# Changing a nanobody against glutamate–cysteine ligase

The target is glutamate–cysteine ligase from Eubacteriales: MIEYENYGKLESLAELENAIEMGLDIEFLLYDTRYNISWRDNKPFICECPEGVAKFFDTSELLLQRYEVGDNPLKSLWGDMKILSM

The starting nanobody, numbered sequentially along its chain, is: QVQLQESGGGLVQAGSSLRLACAATGSTFRIKIMGWYRQAPGKQRGMVAIISSRGRTKYADSVKGRFTISRDNAKNTVYLQMNSLKPEDTATYYCHAMEFRVRGGEAIVVDYWGQGTQVTVSS

Folding the sequences together gives this model.
């Protein structure tokens, strides 16, 4: 049985950074947890969906460097992200 | 599904200006980001300037203040105004578009590339 994947895959860290910087509203799975990256008041944020509190950063670079999932910065995990929407 | 056609390249002297255009045709309404990349012989293809459908922009450091990207959403066309050209700007310039779509229960990030247009800047 062949199942379709319900997610997109990024080709590089640069693609992720560009998507955030361009203001895309990104929804993704990482290790079975759902996340949303977007912008509010000209600051990027990430939250765990549906119950997480939004964490805001001054720049997309800081979001990627400082937001951690299981002791790893998000920037090191870009290849494991399963994109649901952007 | 999306075709990109570049125009506006050429041979110019240092200090001159050029304006590149990239027209996107086909099923273009899912395009999220468009932009320009360039590649000189022996070098990797690198970002020059990108623009979102909402008008946010990003530039490579080497072109800031000299190049301006703009977008005409009604025509699905992006432009790169290149001023104060230098010999190091010599490269093949490629139009790029990124779309995100959902089809048959599958989410897809798709990158499209033009064939490229040559810009040569002589001293």
């Amino acid at each position: 049985m062949i199942e379709y994947e319900n997610y997109g895959k990024l080709e590089s860290l640069a693609e992720l950074e560009n998507a955030i910087e361009m203001g895309l509203d990104i929804e993704f799975l990482l290790y079975d947890t759902r996340y949303n990256i977007s912008w509010r008041d000209n600051k990027p944020f990430i939250c765990e969906c549906p119950e997480g509190v939004a964490k805001f950063f001054d720049t997309s670079e800081l979001l990627l460097q400082r937001y951690e999932v299981g002791d790893n910065p998000l920037k090191s995990l870009w290849g494991d992200m399963k994109i649901l929407s952007m | 599904q999306v075709q990109l056609q570049e125009s506006g390249g050429g041979l110019v002297q240092a200090g001159s200006s050029l304006r590149l255009a990239c027209a996107a045709t086909g099923s273009t309404f899912r395009i999220k980001i468009m932009g320009w990349y360039r590649q000189a012989p022996g070098k990797q293809r690198g970002m020059v300037a990108i623009i979102s459908s909402r008008g946010r922009t990003k530039y490579a450091d080497s072109v800031k203040g000299r190049f301006t990207i703009s977008r005409d959403n009604a025509k699905n066309t992006v432009y790169l105004q290149m001023n104060s050209l230098k010999p190091e700007d010599t490269a093949t310039y490629y139009c790029h578009a990124m779309e995100f779509r959902v089809r048959g229960g599958e989410a897809i990030v798709v990158d499209y590339w033009g064939q490229g247009t040559q810009v040569t800047v002589s001293s």

Nothing here is measured in a lab; all structures and binding effects are computational predictions.

## Candidate 1: T57A, F100L and I108L

Predicted binding after T57A, F100L and I108L is worse than that of the starting design. The changes trim a threonine in the binder's CDR2 loop and swap two hydrophobic side chains in CDR3. Neither design has a reliable placement on the target, so contacts cannot explain the loss.

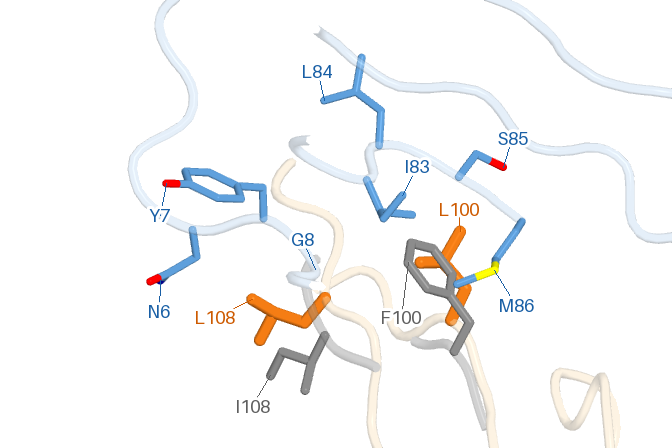
F100L and I108L near target N6 to G8 and I83 to M86, with old side chains gray, new ones orange and target residues blue. Here and below, any dashes link polar atoms that lie close in one sampled model; the text follows the consensus of the predictions, so the two can differ.

## Candidate 2: I51D

The prediction for I51D is impaired binding. This CDR2 position often points into a nanobody's core, where a charge would be costly, but without a dependable pose that is only a guess.

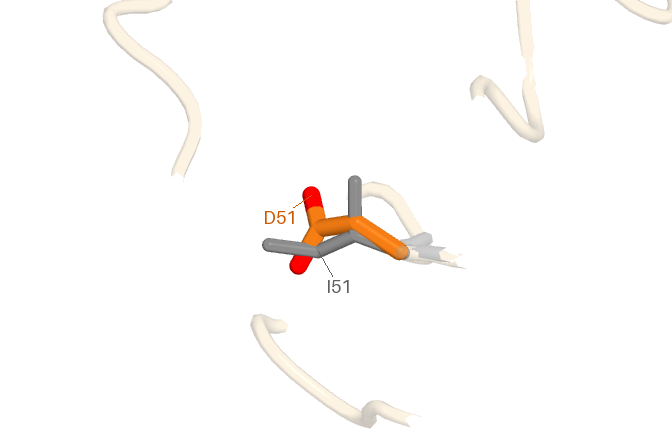
I51D, with the old binder laid onto the new pose and no target residue close enough to draw.

## Candidate 3: I33T, F100I and D111L

Compared with the starting design, the I33T, F100I and D111L variant is predicted to bind worse. CDR1 gains a hydroxyl, while CDR3 loses an aromatic ring and a negative charge. How these loops meet the target remains unresolved.

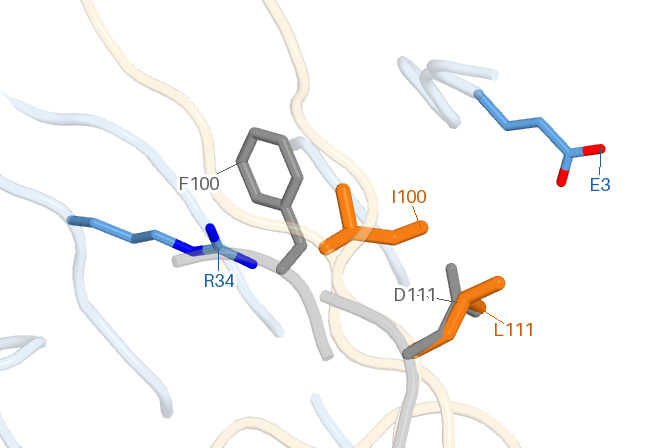
F100I and D111L near target E3 and R34, with the old binder laid onto the new pose.

## Candidate 4: I50M, S52G and F100Q

With I50M, S52G and F100Q, predicted binding goes down. Methionine and glycine add flexibility to CDR2, and glutamine makes a hydrophobic CDR3 position polar. Their effects cannot be separated, and the pose is still uncertain.

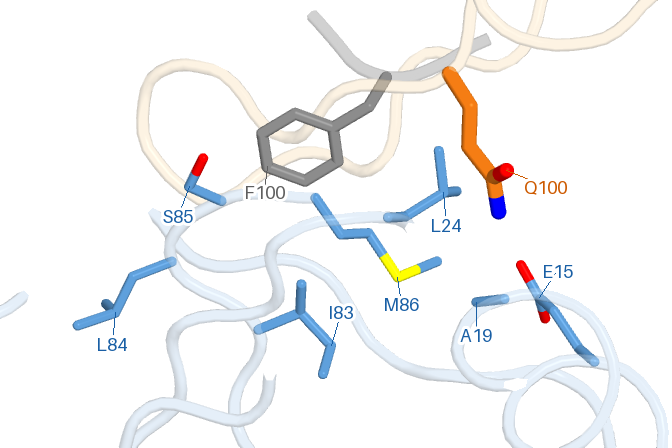
F100Q with target E15, A19, L24 and I83 to M86.

## Candidate 5: G105Q and A107Q

Placing G105Q and A107Q in the binder's CDR3 is expected to disfavor binding. Two very small residues become longer, polar ones, with no trustworthy contacts to show why that hurts.

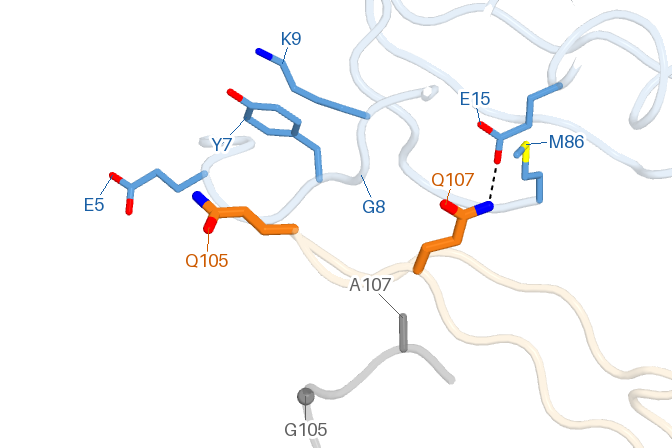
G105Q and A107Q near target Y7 to K9, E15 and M86, with the old binder laid onto the new pose.

## Candidate 6: I50T and I51V

For the I50T and I51V variant, binding is predicted to deteriorate. Both changes remove hydrophobic bulk at the start of CDR2, though the modelled complex is too uncertain to tie this to the interface.

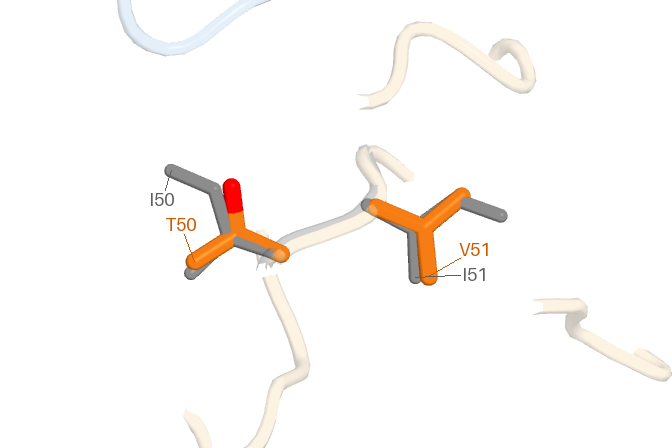
I50T and I51V, with the old binder laid onto the new pose and no target residue within drawing range.

## Candidate 7: G104R

Predicted binding after G104R is about on par with that of the starting design. The new CDR3 arginine finds no lasting partner on the target, which may be why its size and charge matter so little. The starting sequence remains the best design so far.

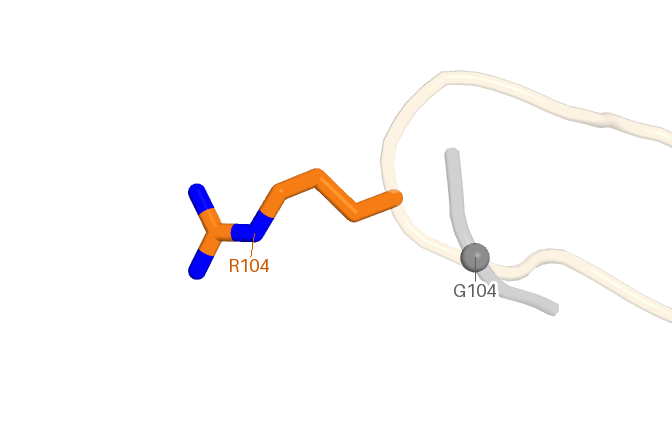
G104R, with no target residue near enough to show.

## Candidate 8: K58H

For K58H, the computed result is impaired binding. A long, positive CDR2 side chain becomes shorter and mostly neutral. Lost reach or charge could be responsible, but neither pose is firm enough to tell.

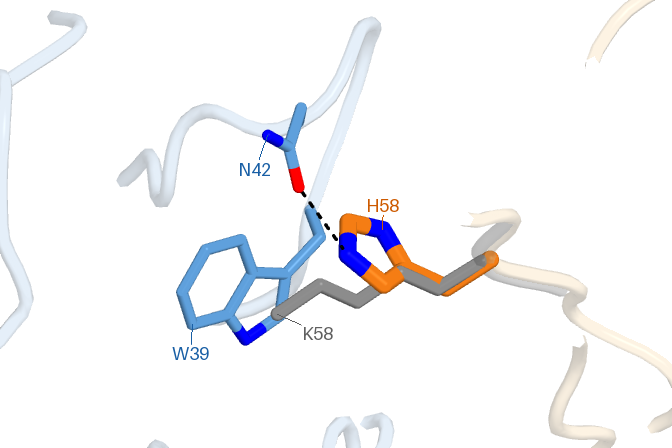
K58H near target W39 and N42, with the old binder laid onto the new pose.

## Candidate 9: R56Y

Set against the starting design, R56Y is predicted to bind worse. Tyrosine keeps this CDR2 position bulky but gives up arginine's charge and flexibility. Again, no reliable contacts explain the result.

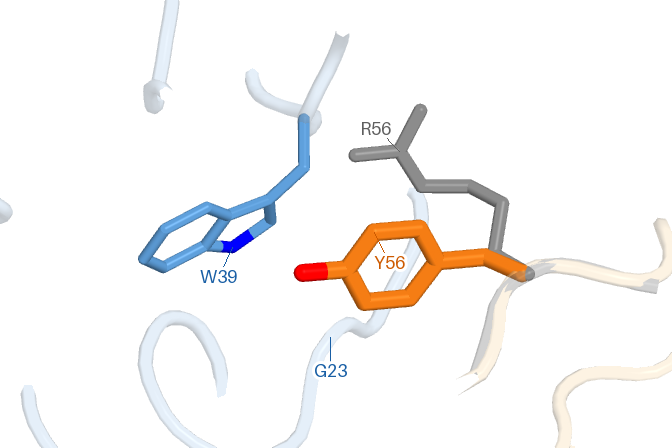
R56Y near target G23 and W39, with the old binder laid onto the new pose.

## Candidate 10: F100L

With F100L alone, modelled binding goes down. This isolates one change from candidate 1: leucine appears to be a poorer fit than phenylalanine in the starting CDR3, although the unsettled pose offers no reason.

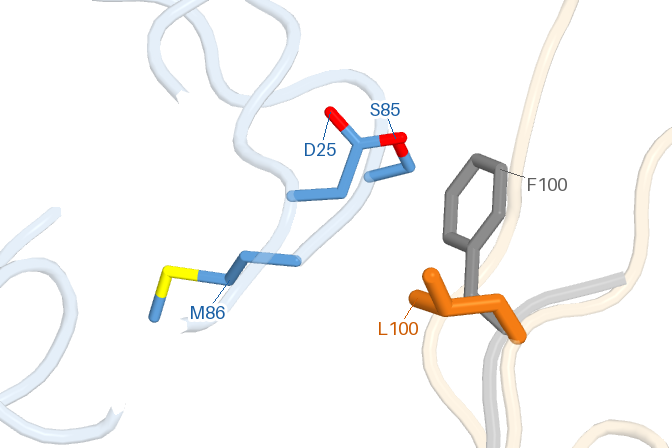
F100L near target D25, S85 and M86, with the old binder laid onto the new pose.

## Candidate 11: S52K, G105D and A107F

Introducing S52K, G105D and A107F into the binding loops is predicted to disfavor binding. Three small residues give way to two charges and an aromatic ring. No clear pose emerges to explain the drop, and the starting design stays.

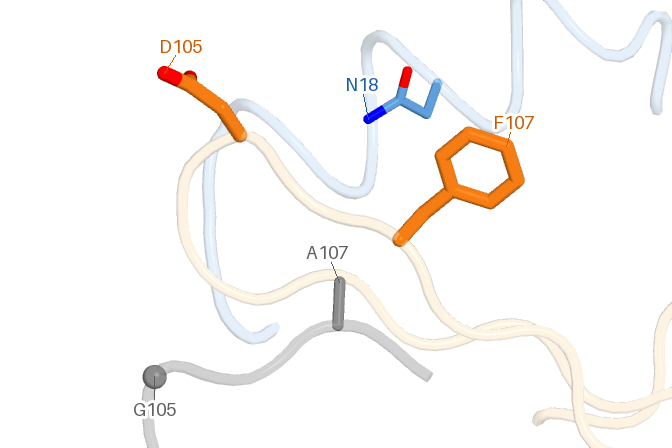
G105D and A107F with target N18, the old binder laid onto the new pose.

## Candidate 12: R54K, F100M and V109R

For the R54K, F100M and V109R variant, binding is predicted to improve, and the nanobody now takes a defined position. In CDR2, K54 rests against target G23. In CDR3, M100 packs against target M86, while R109 forms a salt bridge with target E15 and a backbone-to-backbone hydrogen bond with target N6.

Valine could not make that salt bridge, so arginine is a plausible anchor, and the two flexible methionines make a natural hydrophobic pair. No change is tested alone, however. All three carry forward in the best design so far.

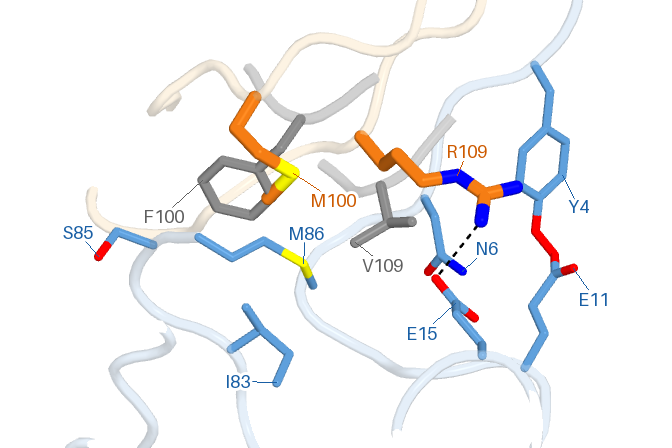
V109R and F100M with target residues including N6, E11, E15 and M86.

## Candidate 13: M98L and A107L

Predicted binding after M98L and A107L is far better than that of candidate 12. In CDR3, M98 only grazes target L24, and its leucine replacement has no consistent target contact. A107 makes a backbone hydrogen bond with target G8 and lies against I83 and L84, whereas the larger L107 packs against target G8 and M86.

The pose shifts as well. Binder V102 takes over the hydrophobic patch at target I83 and L84, and binder R109 gains a hydrogen bond to the backbone of target K9. Binder E106 and I108 lose their packing against target K82 and Y7, respectively. The gain may therefore reflect a better seating of the whole loop. Both changes are kept.

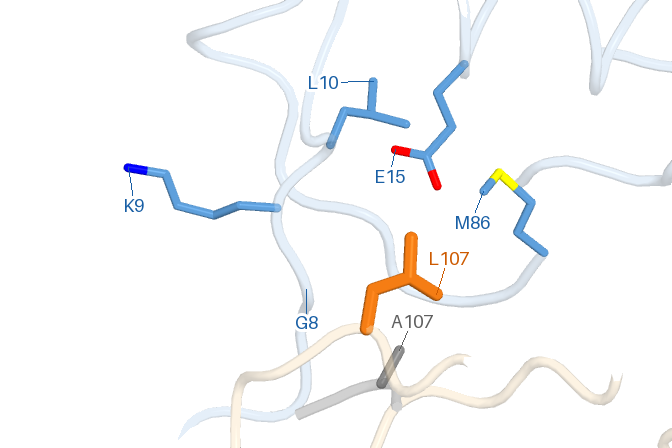
A107L near target G8 to L10, E15 and M86, with the old binder laid onto the new pose.

## Candidate 14: I51S, E106N and L107N

The prediction for I51S, E106N and L107N is severely impaired binding relative to candidate 13. Binder position 51 only brushes target M22 before and after. In CDR3, N106 loses the backbone hydrogen bond that E106 makes with target Y7, and N107 lies against target L84 instead of G8 and M86.

As the pose moves, binder V102 leaves target I83 and L84. New packing by binder I33, I50 and I108 against target L24, N18 and E5, respectively, apparently fails to compensate. A polar residue at 107 may unseat the loop, though either other change could contribute. None is kept.

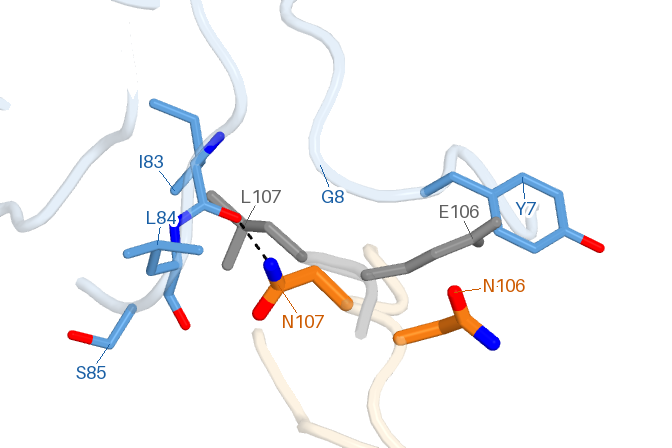
E106N and L107N near target Y7, G8 and I83 to S85, with the old binder laid onto the new pose.

## Candidate 15: S53N

Weighed against candidate 13, the S53N variant is predicted to bind better. Serine and asparagine both just skim target L24, so this CDR2 residue's own contacts do not explain the gain. In neighboring CDR1, however, K32 gains a hydrogen bond to the backbone of target M86, suggesting an indirect effect. S53N joins the best design so far.

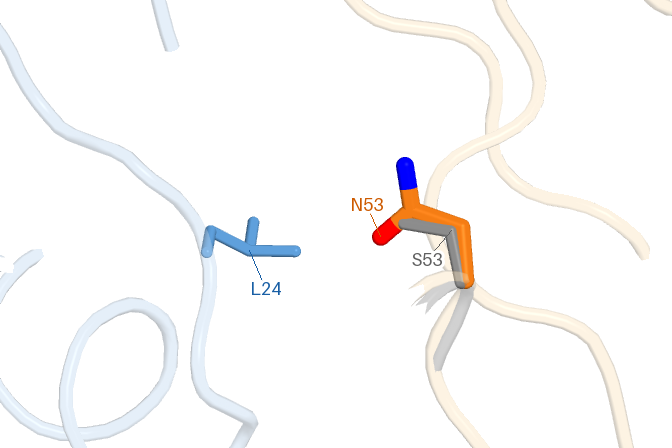
S53N beside target L24.

## Candidate 16: K58I, E106R and L107P

With K58I, E106R and L107P, predicted binding falls far below that of candidate 15, and the binder can no longer be placed reliably. Beforehand, K58 forms a salt bridge with target E21, E106 pairs its backbone with target Y7, and L107 rests on target G8.

Isoleucine cannot keep the salt bridge, arginine reverses the charge at 106, and proline constrains the backbone right beside a hydrogen bond. Any of these could contribute, and all three changes are dropped. The lost salt bridge would also fit the earlier decline with K58H.

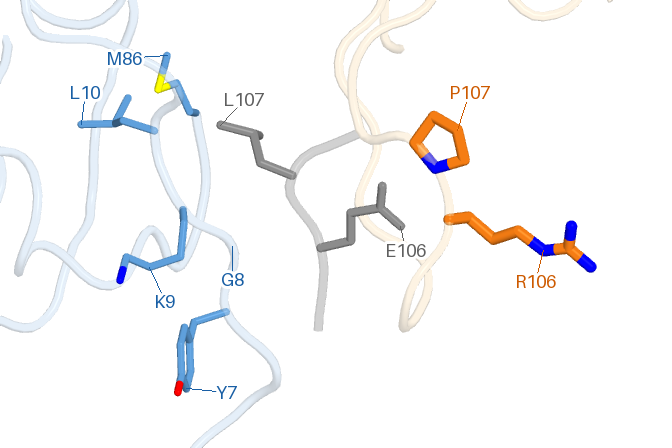
E106R and L107P near target Y7 to L10 and M86, with the variant laid onto the earlier design's pose.

## The final design

The best design overall is candidate 15, carrying S53N, R54K, M98L, F100M, A107L and V109R. It is predicted to bind far better than the start, with a confidently modelled interface.

Its sequence is: QVQLQESGGGLVQAGSSLRLACAATGSTFRIKIMGWYRQAPGKQRGMVAIISNKGRTKYADSVKGRFTISRDNAKNTVYLQMNSLKPEDTATYYCHALEMRVRGGELIRVDYWGQGTQVTVSS

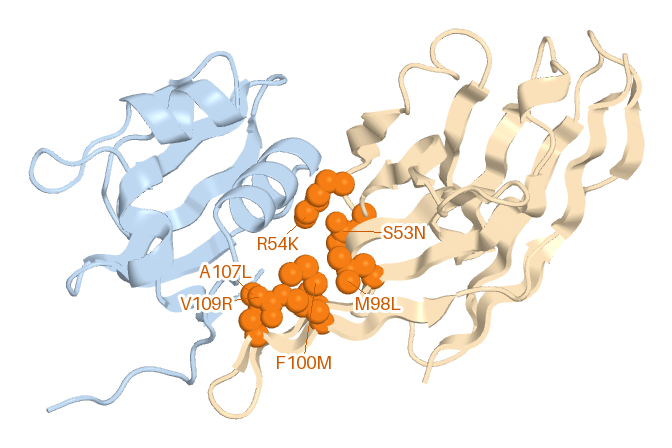
The final complex, with the target pale blue, the binder pale orange and side chains that differ from the start as orange spheres.

## What this target wants from a binder

The predictions favor hydrophobic packing supported by long, positive side chains. In CDR3, that means M100 against target M86, V102 against target N6, Y7, I83 and L84, and L107 against target G8. The backbone of binder E106 pairs with target Y7, while R109 forms salt bridges with target E11 and E15 and a hydrogen bond to the backbone of target K9.

CDR1 and CDR2 gather around target M22, with hydrophobic I33 and I50 packed against it and the small, polar S52 bonded to its backbone. Around them, binder K54 and K58 pair with target D25 and E21, respectively. Binder R56 lies along target M22, G23 and W39 and hydrogen-bonds to target N42 and the E21 backbone. Binder K32 reaches target L24 and M86, perhaps helped by the favored asparagine at 53.

The predictions argue against trading away the positive side chains at binder positions 56 and 58, or putting an acid at 51. They also disfavor polar residues or proline at 107 and replacements for E106, although that evidence comes only from combined changes.